How does a binder grip a helical surface where greasy side chains lie among charged ones? The target, an MPN domain-containing protein from Bacillota, poses this problem: its leucines and phenylalanine offer nonpolar contact, while nearby arginines, lysine and glutamate need water or polar partners.

Target sequence: MSLFRKSHLQVIKDTGVYLSVNNKVSRPQDIIDMVSALFPEINYGVEERFIVLFLDTKNTYLNGEVISIGSLNASIVHPREVFKRALLYNSASIVCVHNHPSGVTTPSKEDDSITQRLDEAGRLLGIPVIDHIIVGDNNYYSFKEDNKL

Starting minibinder: GVEEIKQKIKDTKKRRKRAAKGLKRFKKLVAAYRAKGMLDDDDKKEAKEIIEAYEFAIMLFDVAIEVYKILLKEQIELEKETGGDGKHN

The two are predicted to dock like this:
């Protein structure tokens, strides 16, 4: 059983929870299992949630945070805010996850745009975006698997 | 440690300075061509994209510098509290 830290820097809040899920990321299902345990609202919420998982050099979970709740766009998910946290948590890499309440996992234009911007920021700062997962009804879309990362 | 964070700040400031100089030079070039009527619509779009890329990089370097300064302050305080001390008087 491993300690998983969750943070909200805008509110300056940290919490810790003990979970028995795998704390290493090696495939999309690891990410989905981790997020489902840490942020269960992603599975039943009526709103989109954009979540970032912050990883160490061994792809082990360091921290996780809900960056945005509601419709995604570039003005709500800012690379500045994501990478400020990534640097503060001493992250080697990040993974992004969000849900489509509709259940359809096809990326929107806004999803593509924010993924590209986060990828560019990660390359500049040396904190790569490993994947971006869209969670729907019993399925997922992976930007990495689709060769968009 | 303290010295590693100081080095990260120094390196990032150097990268920011280079990006800012590049942006300034590129804007002067664009302004000169615009004044002569030598920019078509494709040129204007490309110039905008290049300017935006410089501005994005500068913003990210500013974020990194801000964070590294916070971490430096915390690391200095931590080293004081852990008996960091009078290694050199």
């Amino acid at each position: 059983m491993s300690l998983f830290r969750k943070s909200h820097l805008q509110v300056i809040k940290d919490t810790g929870v003990y979970l028995s899920v795998n704390n290493k990321v090696s495939r999309p299902q690891d990410i989905i299992d981790m997020v489902s345990a840490l942020f269960p609202e992603i599975n039943y919420g009526v709103e989109e949630r954009f979540i970032v998982l912050f990883l160490d050099t061994k792809n082990t979970y360091l921290n996780g945070e809900v960056i945005s709740i509601g419709s995604l766009n570039a003005s709500i998910v800012h690379p500045r805010e994501v990478f400020k946290r990534a640097l503060l948590y001493n992250s080697a890499s990040i993974v992004c996850v969000h849900n489509h309440p509709s259940g359809v996992t096809t990326p929107s234009k806004e999803d593509d745009s924010i993924t590209q911007r986060l990828d560019e920021a990660g390359r500049l700062l040396g904190i790569p975006v490993i994947d971006h997962i869209i969670v729907g009804d019993n399925n997922y879309y992976s930007f990495k698997e689709d060769n968009k990362l | 440690g303290v010295e590693e964070i100081k080095q990260k700040i120094k390196d990032t400031k150097k990268r920011r300075k280079r990006a800012a100089k590049g942006l300034k030079r590129f804007k002067k070039l664009v302004a000169a061509y615009r004044a002569k009527g030598m920019l078509d619509d494709d040129d204007k779009k490309e110039a905008k994209e290049i300017i935006e890329a410089y501005e994005f990089a500068i913003m990210l370097f500013d974020v990194a510098i801000e964070v590294y300064k916070i971490l430096l302050k915390e690391q200095i305080e931590l080293e004081k509290e852990t008996g960091g001390d009078g290694k050199h008087n």

All structures and effects here come from computation, and none is measured in an experiment. Each step mutates the reference, the best design so far, beginning with this 89-residue binder.

## Step 1

What do F56L, A64L and Y68F do to the binder's second helix?

Prediction: Binding is greatly reduced, and no reliable complex emerges. In the reference, binder Phe56 rests on target Pro79, Glu120, Ala121 and Leu124, Ala64 grazes target Leu87 and Leu125, and Tyr68 meets target Leu87. Shrinking one side chain, enlarging another and removing a hydroxyl all at once leaves the cause unresolved.

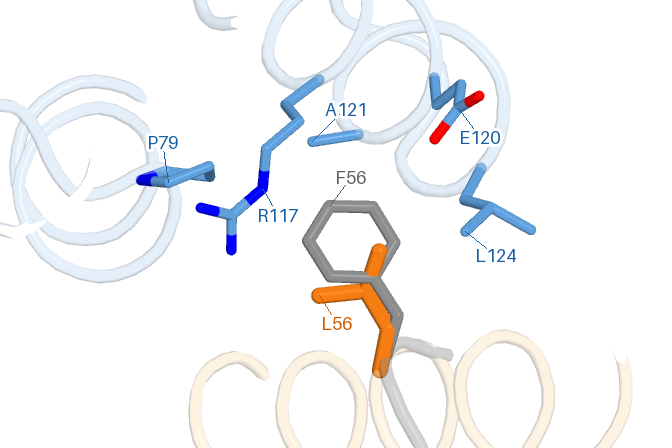
F56L is overlaid on the reference complex near target Pro79 and Leu124, with old side chains gray, new ones orange and target residues blue. The close-ups each come from a single predicted structure, whose polar contacts are dashed; only those that persist from model to model count as bonds in the text.

## Step 2

How does the binder fare with M59S, A64F and E66D?

Prediction: Binding drops sharply, with no trustworthy placement. Serine probably cannot reach target Arg80 as binder Met59 does, and position 64 trades a methyl for a bulky ring. Binder Glu66 has no lasting target contact to lose.

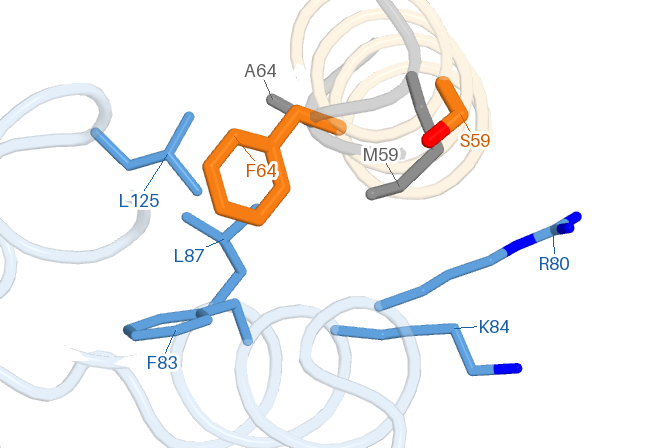
A64F and M59S appear with target Arg80, Phe83, Lys84, Leu87 and Leu125.

## Step 3

What follows from F56Y, A64H and V67W?

Prediction: Binding is much reduced, and the arrangement becomes uncertain. Binder Val67 normally sits against target Lys84, Leu87 and Leu88, where tryptophan may be awkward. The polar groups added at binder positions 56 and 64 could also be costly beside target leucines.

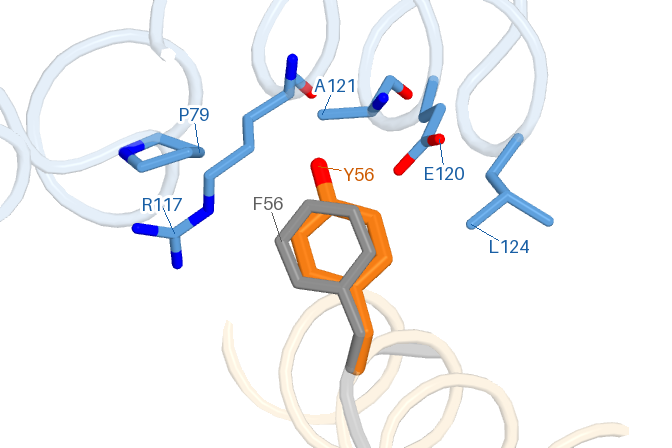
F56Y is superimposed on the reference complex near target Pro79, Glu120 and Leu124.

## Step 4

What is the effect of R15E, Y68W and L71I?

Prediction: A large reduction in binding leaves no credible complex. Binder Arg15, on the first helix, donates a hydrogen bond to the backbone of target Leu124, which a charged glutamate cannot do. The other mutations reshape binder Tyr68, on target Leu87, and Leu71, which skims target Leu87 and Leu88.

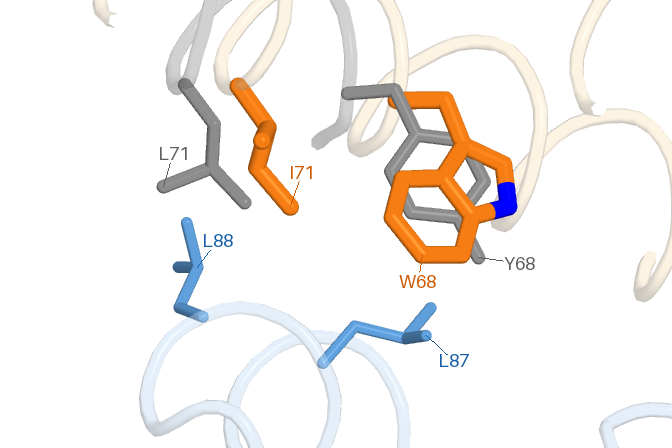
Y68W and L71I are drawn beside target Leu87 and Leu88.

## Step 5

What happens with L60M and E66D?

Prediction: Binding is improved, and this becomes the reference. Binder Leu60 touches target Ala121, Leu124 and Leu125; methionine keeps these and adds Pro79, Arg80 and Phe83. Its longer, flexible chain plausibly suits the space between the target helices. Binder position 66 stays out of contact, though its share is not isolated.

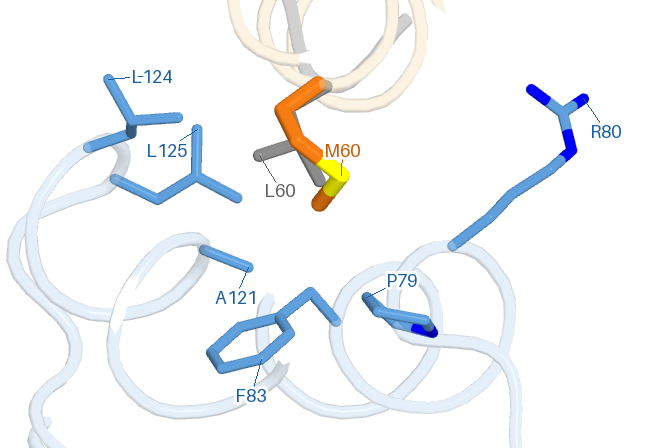
L60M is shown among target Pro79, Arg80, Phe83, Ala121, Leu124 and Leu125.

## Step 6

How do K6R and E52D affect the binder?

Prediction: Binding is essentially unchanged, and neither mutation is kept. Both preserve charge, and neither position engages the target steadily before or after.

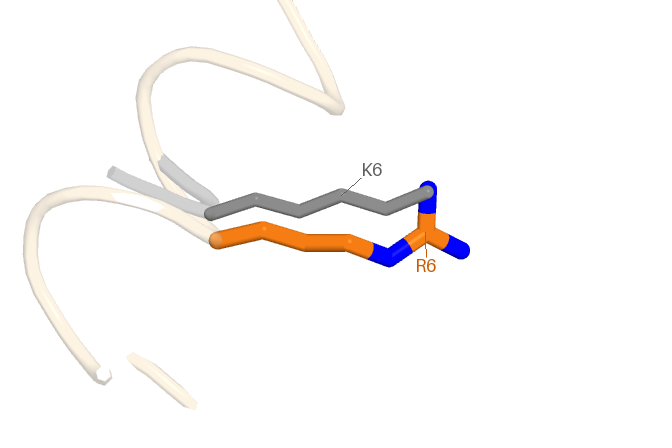
K6R is shown with no target residue near enough to draw.

## Step 7

What comes of F56Y, A57L and A64G?

Prediction: Binding falls steeply, with no dependable binding mode. Binder Phe56, whose contacts now include target Arg117, gains a hydroxyl, while Ala57 grows against target Leu124. Glycine at 64 may weaken the binder's helix. Smaller and larger replacements there have now both accompanied losses, so crowding alone is an incomplete explanation.

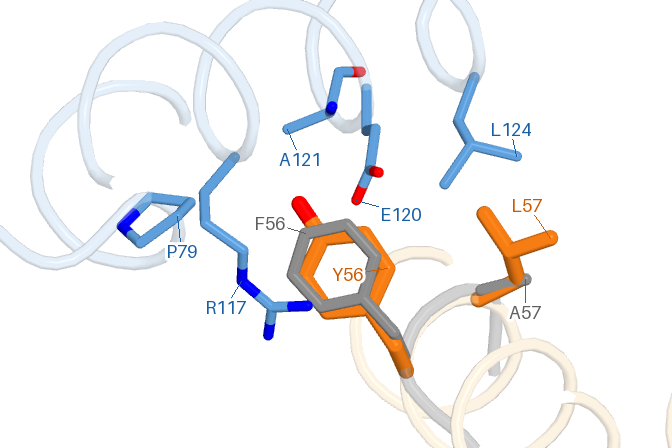
F56Y and A57L are laid over the reference complex near target Pro79, Glu120 and Leu124.

## Step 8

Where do R15W, V63E and A64V lead?

Prediction: Binding is greatly reduced, and the partners cannot be placed reliably. Binder Val63 lies against target Arg80 and Lys84. Glutamate might seem a natural partner, but valine may be using their nonpolar stems. Losing binder Arg15's hydrogen-bonding group and branching position 64 are other possible causes.

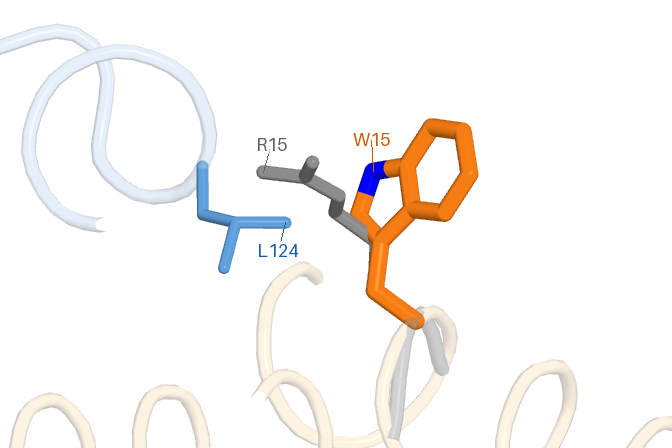
R15W is overlaid on the reference complex beside target Leu124.

## Step 9

What about R15N, F56V and V67S?

Prediction: Binding suffers a large reduction, and the complex is unresolved. Asparagine may be too short for the bond to target Leu124's backbone. Valine at 56 and serine at 67 offer less nonpolar surface to target Leu124 and Leu87, respectively.

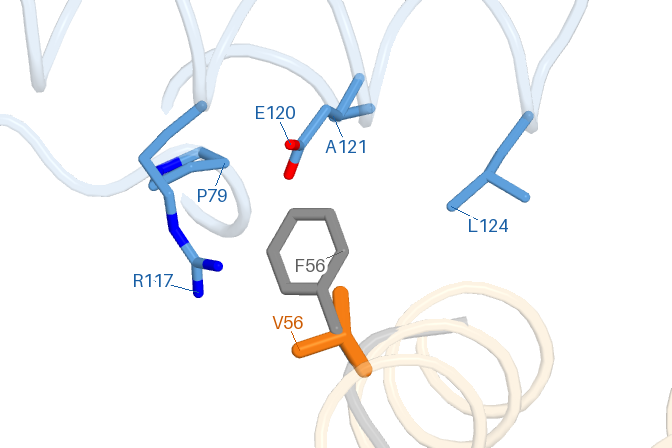
F56V is superimposed on the reference complex near target Pro79, Ala121 and Leu124.

## Step 10

How does the design respond to K8G, R15Q and F61V?

Prediction: Binding is much reduced, without a convincing complex. Glutamine lacks binder Arg15's reach and charge, and Phe61 loses a ring that brushes target Leu124 and Leu125. Binder Lys8 has no steady target contact, but glycine could loosen its helix.

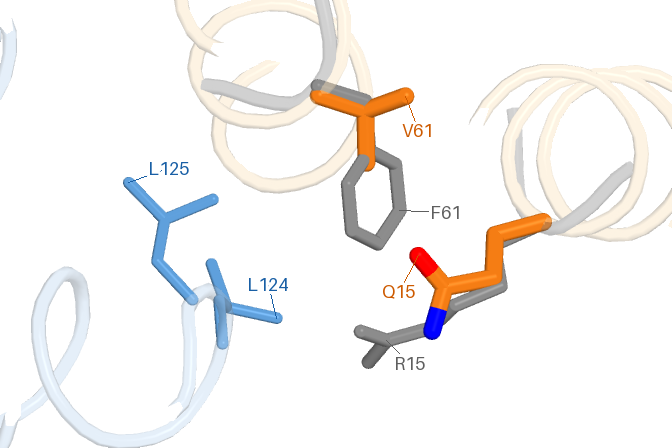
R15Q and F61V are laid over the reference complex beside target Leu124 and Leu125.

## Step 11

What do R15W, V67A and Y68R bring?

Prediction: Binding is sharply reduced, and the binder shifts. Its Trp15 loses the bond to target Leu124, Ala67 keeps target Leu87 and Leu88 but loses Lys84, and Arg68 only grazes target Leu87. Binder Leu71 settles onto target Leu88, apparently too little compensation.

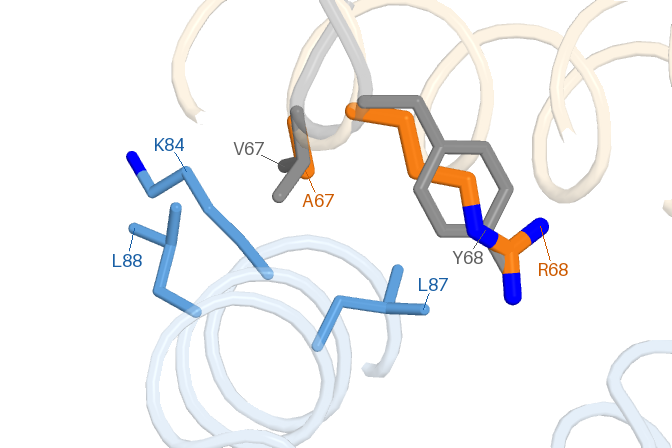
V67A and Y68R appear with target Lys84, Leu87 and Leu88.

## Step 12

What results from R18N, A53S and F56L?

Prediction: Binding is improved, and all three enter the reference. Binder Ser53 makes a hydrogen bond to target Glu120, where alanine had no steady contact. Leu56 retains phenylalanine's partners except target Arg117, binder Met60 gives up target Arg80 and Leu124, and position 18 stays unengaged. The new bond may outweigh the lost packing. F56L also appeared in step 1, so that loss probably depended on its companions.

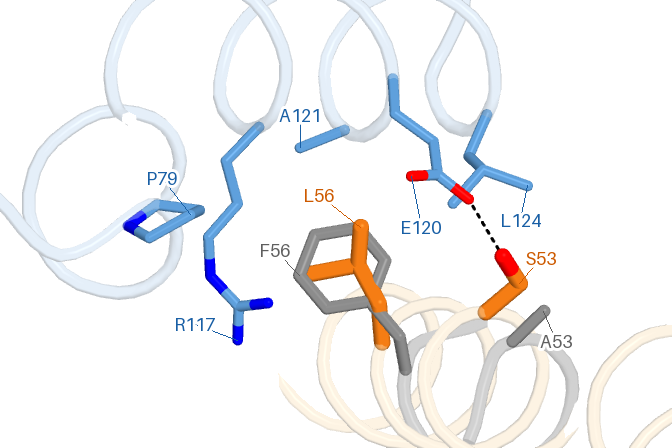
F56L and A53S are shown near target Pro79, Arg117, Glu120 and Leu124.

## Step 13

How do L56F, F61M and V63A compare?

Prediction: Binding is reduced. Phe56 touches the same target residues as leucine, and Ala63 still meets target Arg80 and Lys84, but Met61 skims only target Leu124. Binder Met60 regains target Arg80 and Leu124 while losing Leu125, and Ser53's bond to target Glu120 disappears. The ring at 56 may hinder that bond, although this is not tested alone.

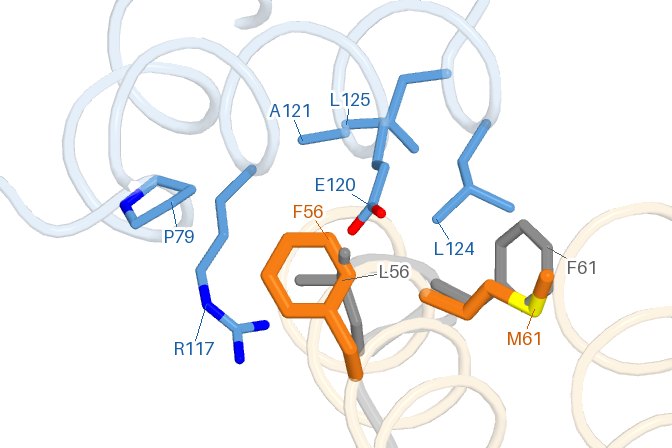
L56F and F61M are drawn with target Pro79, Glu120, Leu124 and Leu125.

## Step 14

What happens under R15M, L56I and V67I?

Prediction: Binding drops greatly, leaving no reliable arrangement. Methionine cannot replace binder Arg15's bond to target Leu124. Isoleucine branches closer to the backbone than Leu56 and is bigger than Val67, so either might fit poorly despite staying nonpolar.

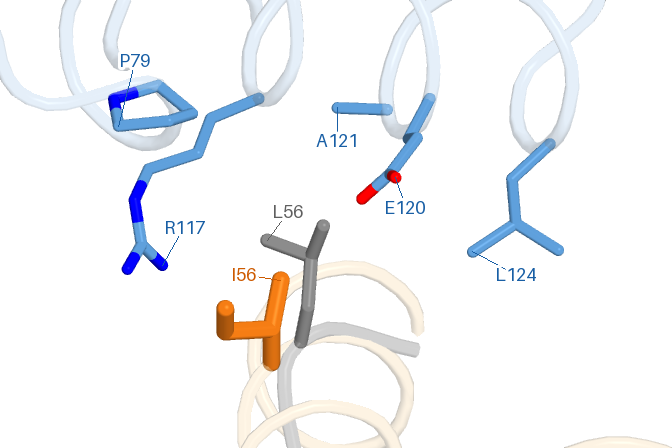
L56I is overlaid on the reference complex near target Pro79, Glu120 and Leu124.

## Step 15

What is the outcome of Y33K, E74Q and K87N?

Prediction: Binding is improved, and the three are carried forward. These binder positions, in the first helix, second helix and a loop, have no steady target contacts before or after, so contacts do not explain the gain.

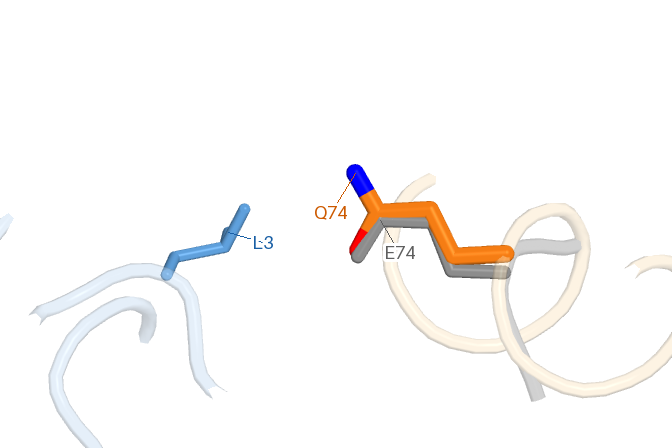
E74Q is shown with target Leu3.

## Step 16

What do V63E, Y68I and Q74M produce?

Prediction: Binding is greatly reduced, with no credible placement. A charge again replaces binder Val63 against target Arg80 and Lys84, and isoleucine removes the ring resting on target Leu87. Binder Gln74 has no persistent contact to lose.

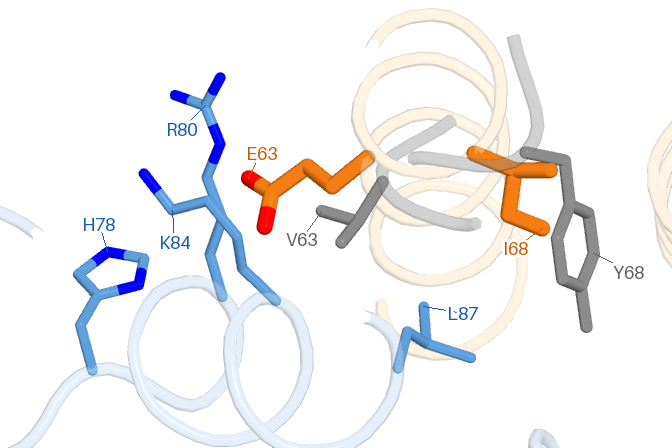
V63E and Y68I appear near target His78, Arg80, Lys84 and Leu87.

## What the target asks for

The best design comes from step 15 and carries R18N, Y33K, A53S, F56L, L60M, E66D, E74Q and K87N. Its modelled interface is confident, and its predicted binding is greatly improved over the start.

Final sequence: GVEEIKQKIKDTKKRRKNAAKGLKRFKKLVAAKRAKGMLDDDDKKEAKEIIESYELAIMMFDVAIDVYKILLKQQIELEKETGGDGNHN

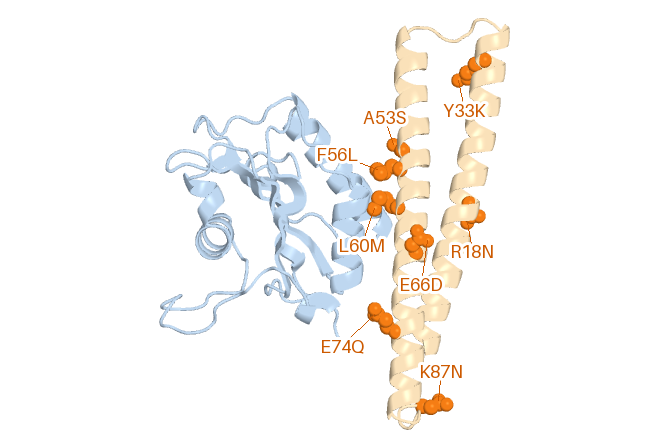
The final complex shows the target in pale blue, the binder in pale orange and the changed side chains as orange spheres.

The predictions favor a largely nonpolar face on the binder's second helix. Leu56 and flexible Met60 cover the patch around target Pro79 and Ala121, while Ala57 and Phe61 meet target Leu124. Binder Met59, Val63, Val67 and Tyr68 continue along target Arg80, Lys84, Leu87 and Leu88. Two hydrogen bonds complete the fit: long binder Arg15 to target Leu124's backbone, and small Ser53 to target Glu120.

They argue against replacing binder Arg15, Ala64, Val67 or Tyr68, putting glutamate at 63, or using tyrosine, valine or isoleucine at 56. Each of these is tried only alongside other mutations, so the warnings apply most firmly to the combinations.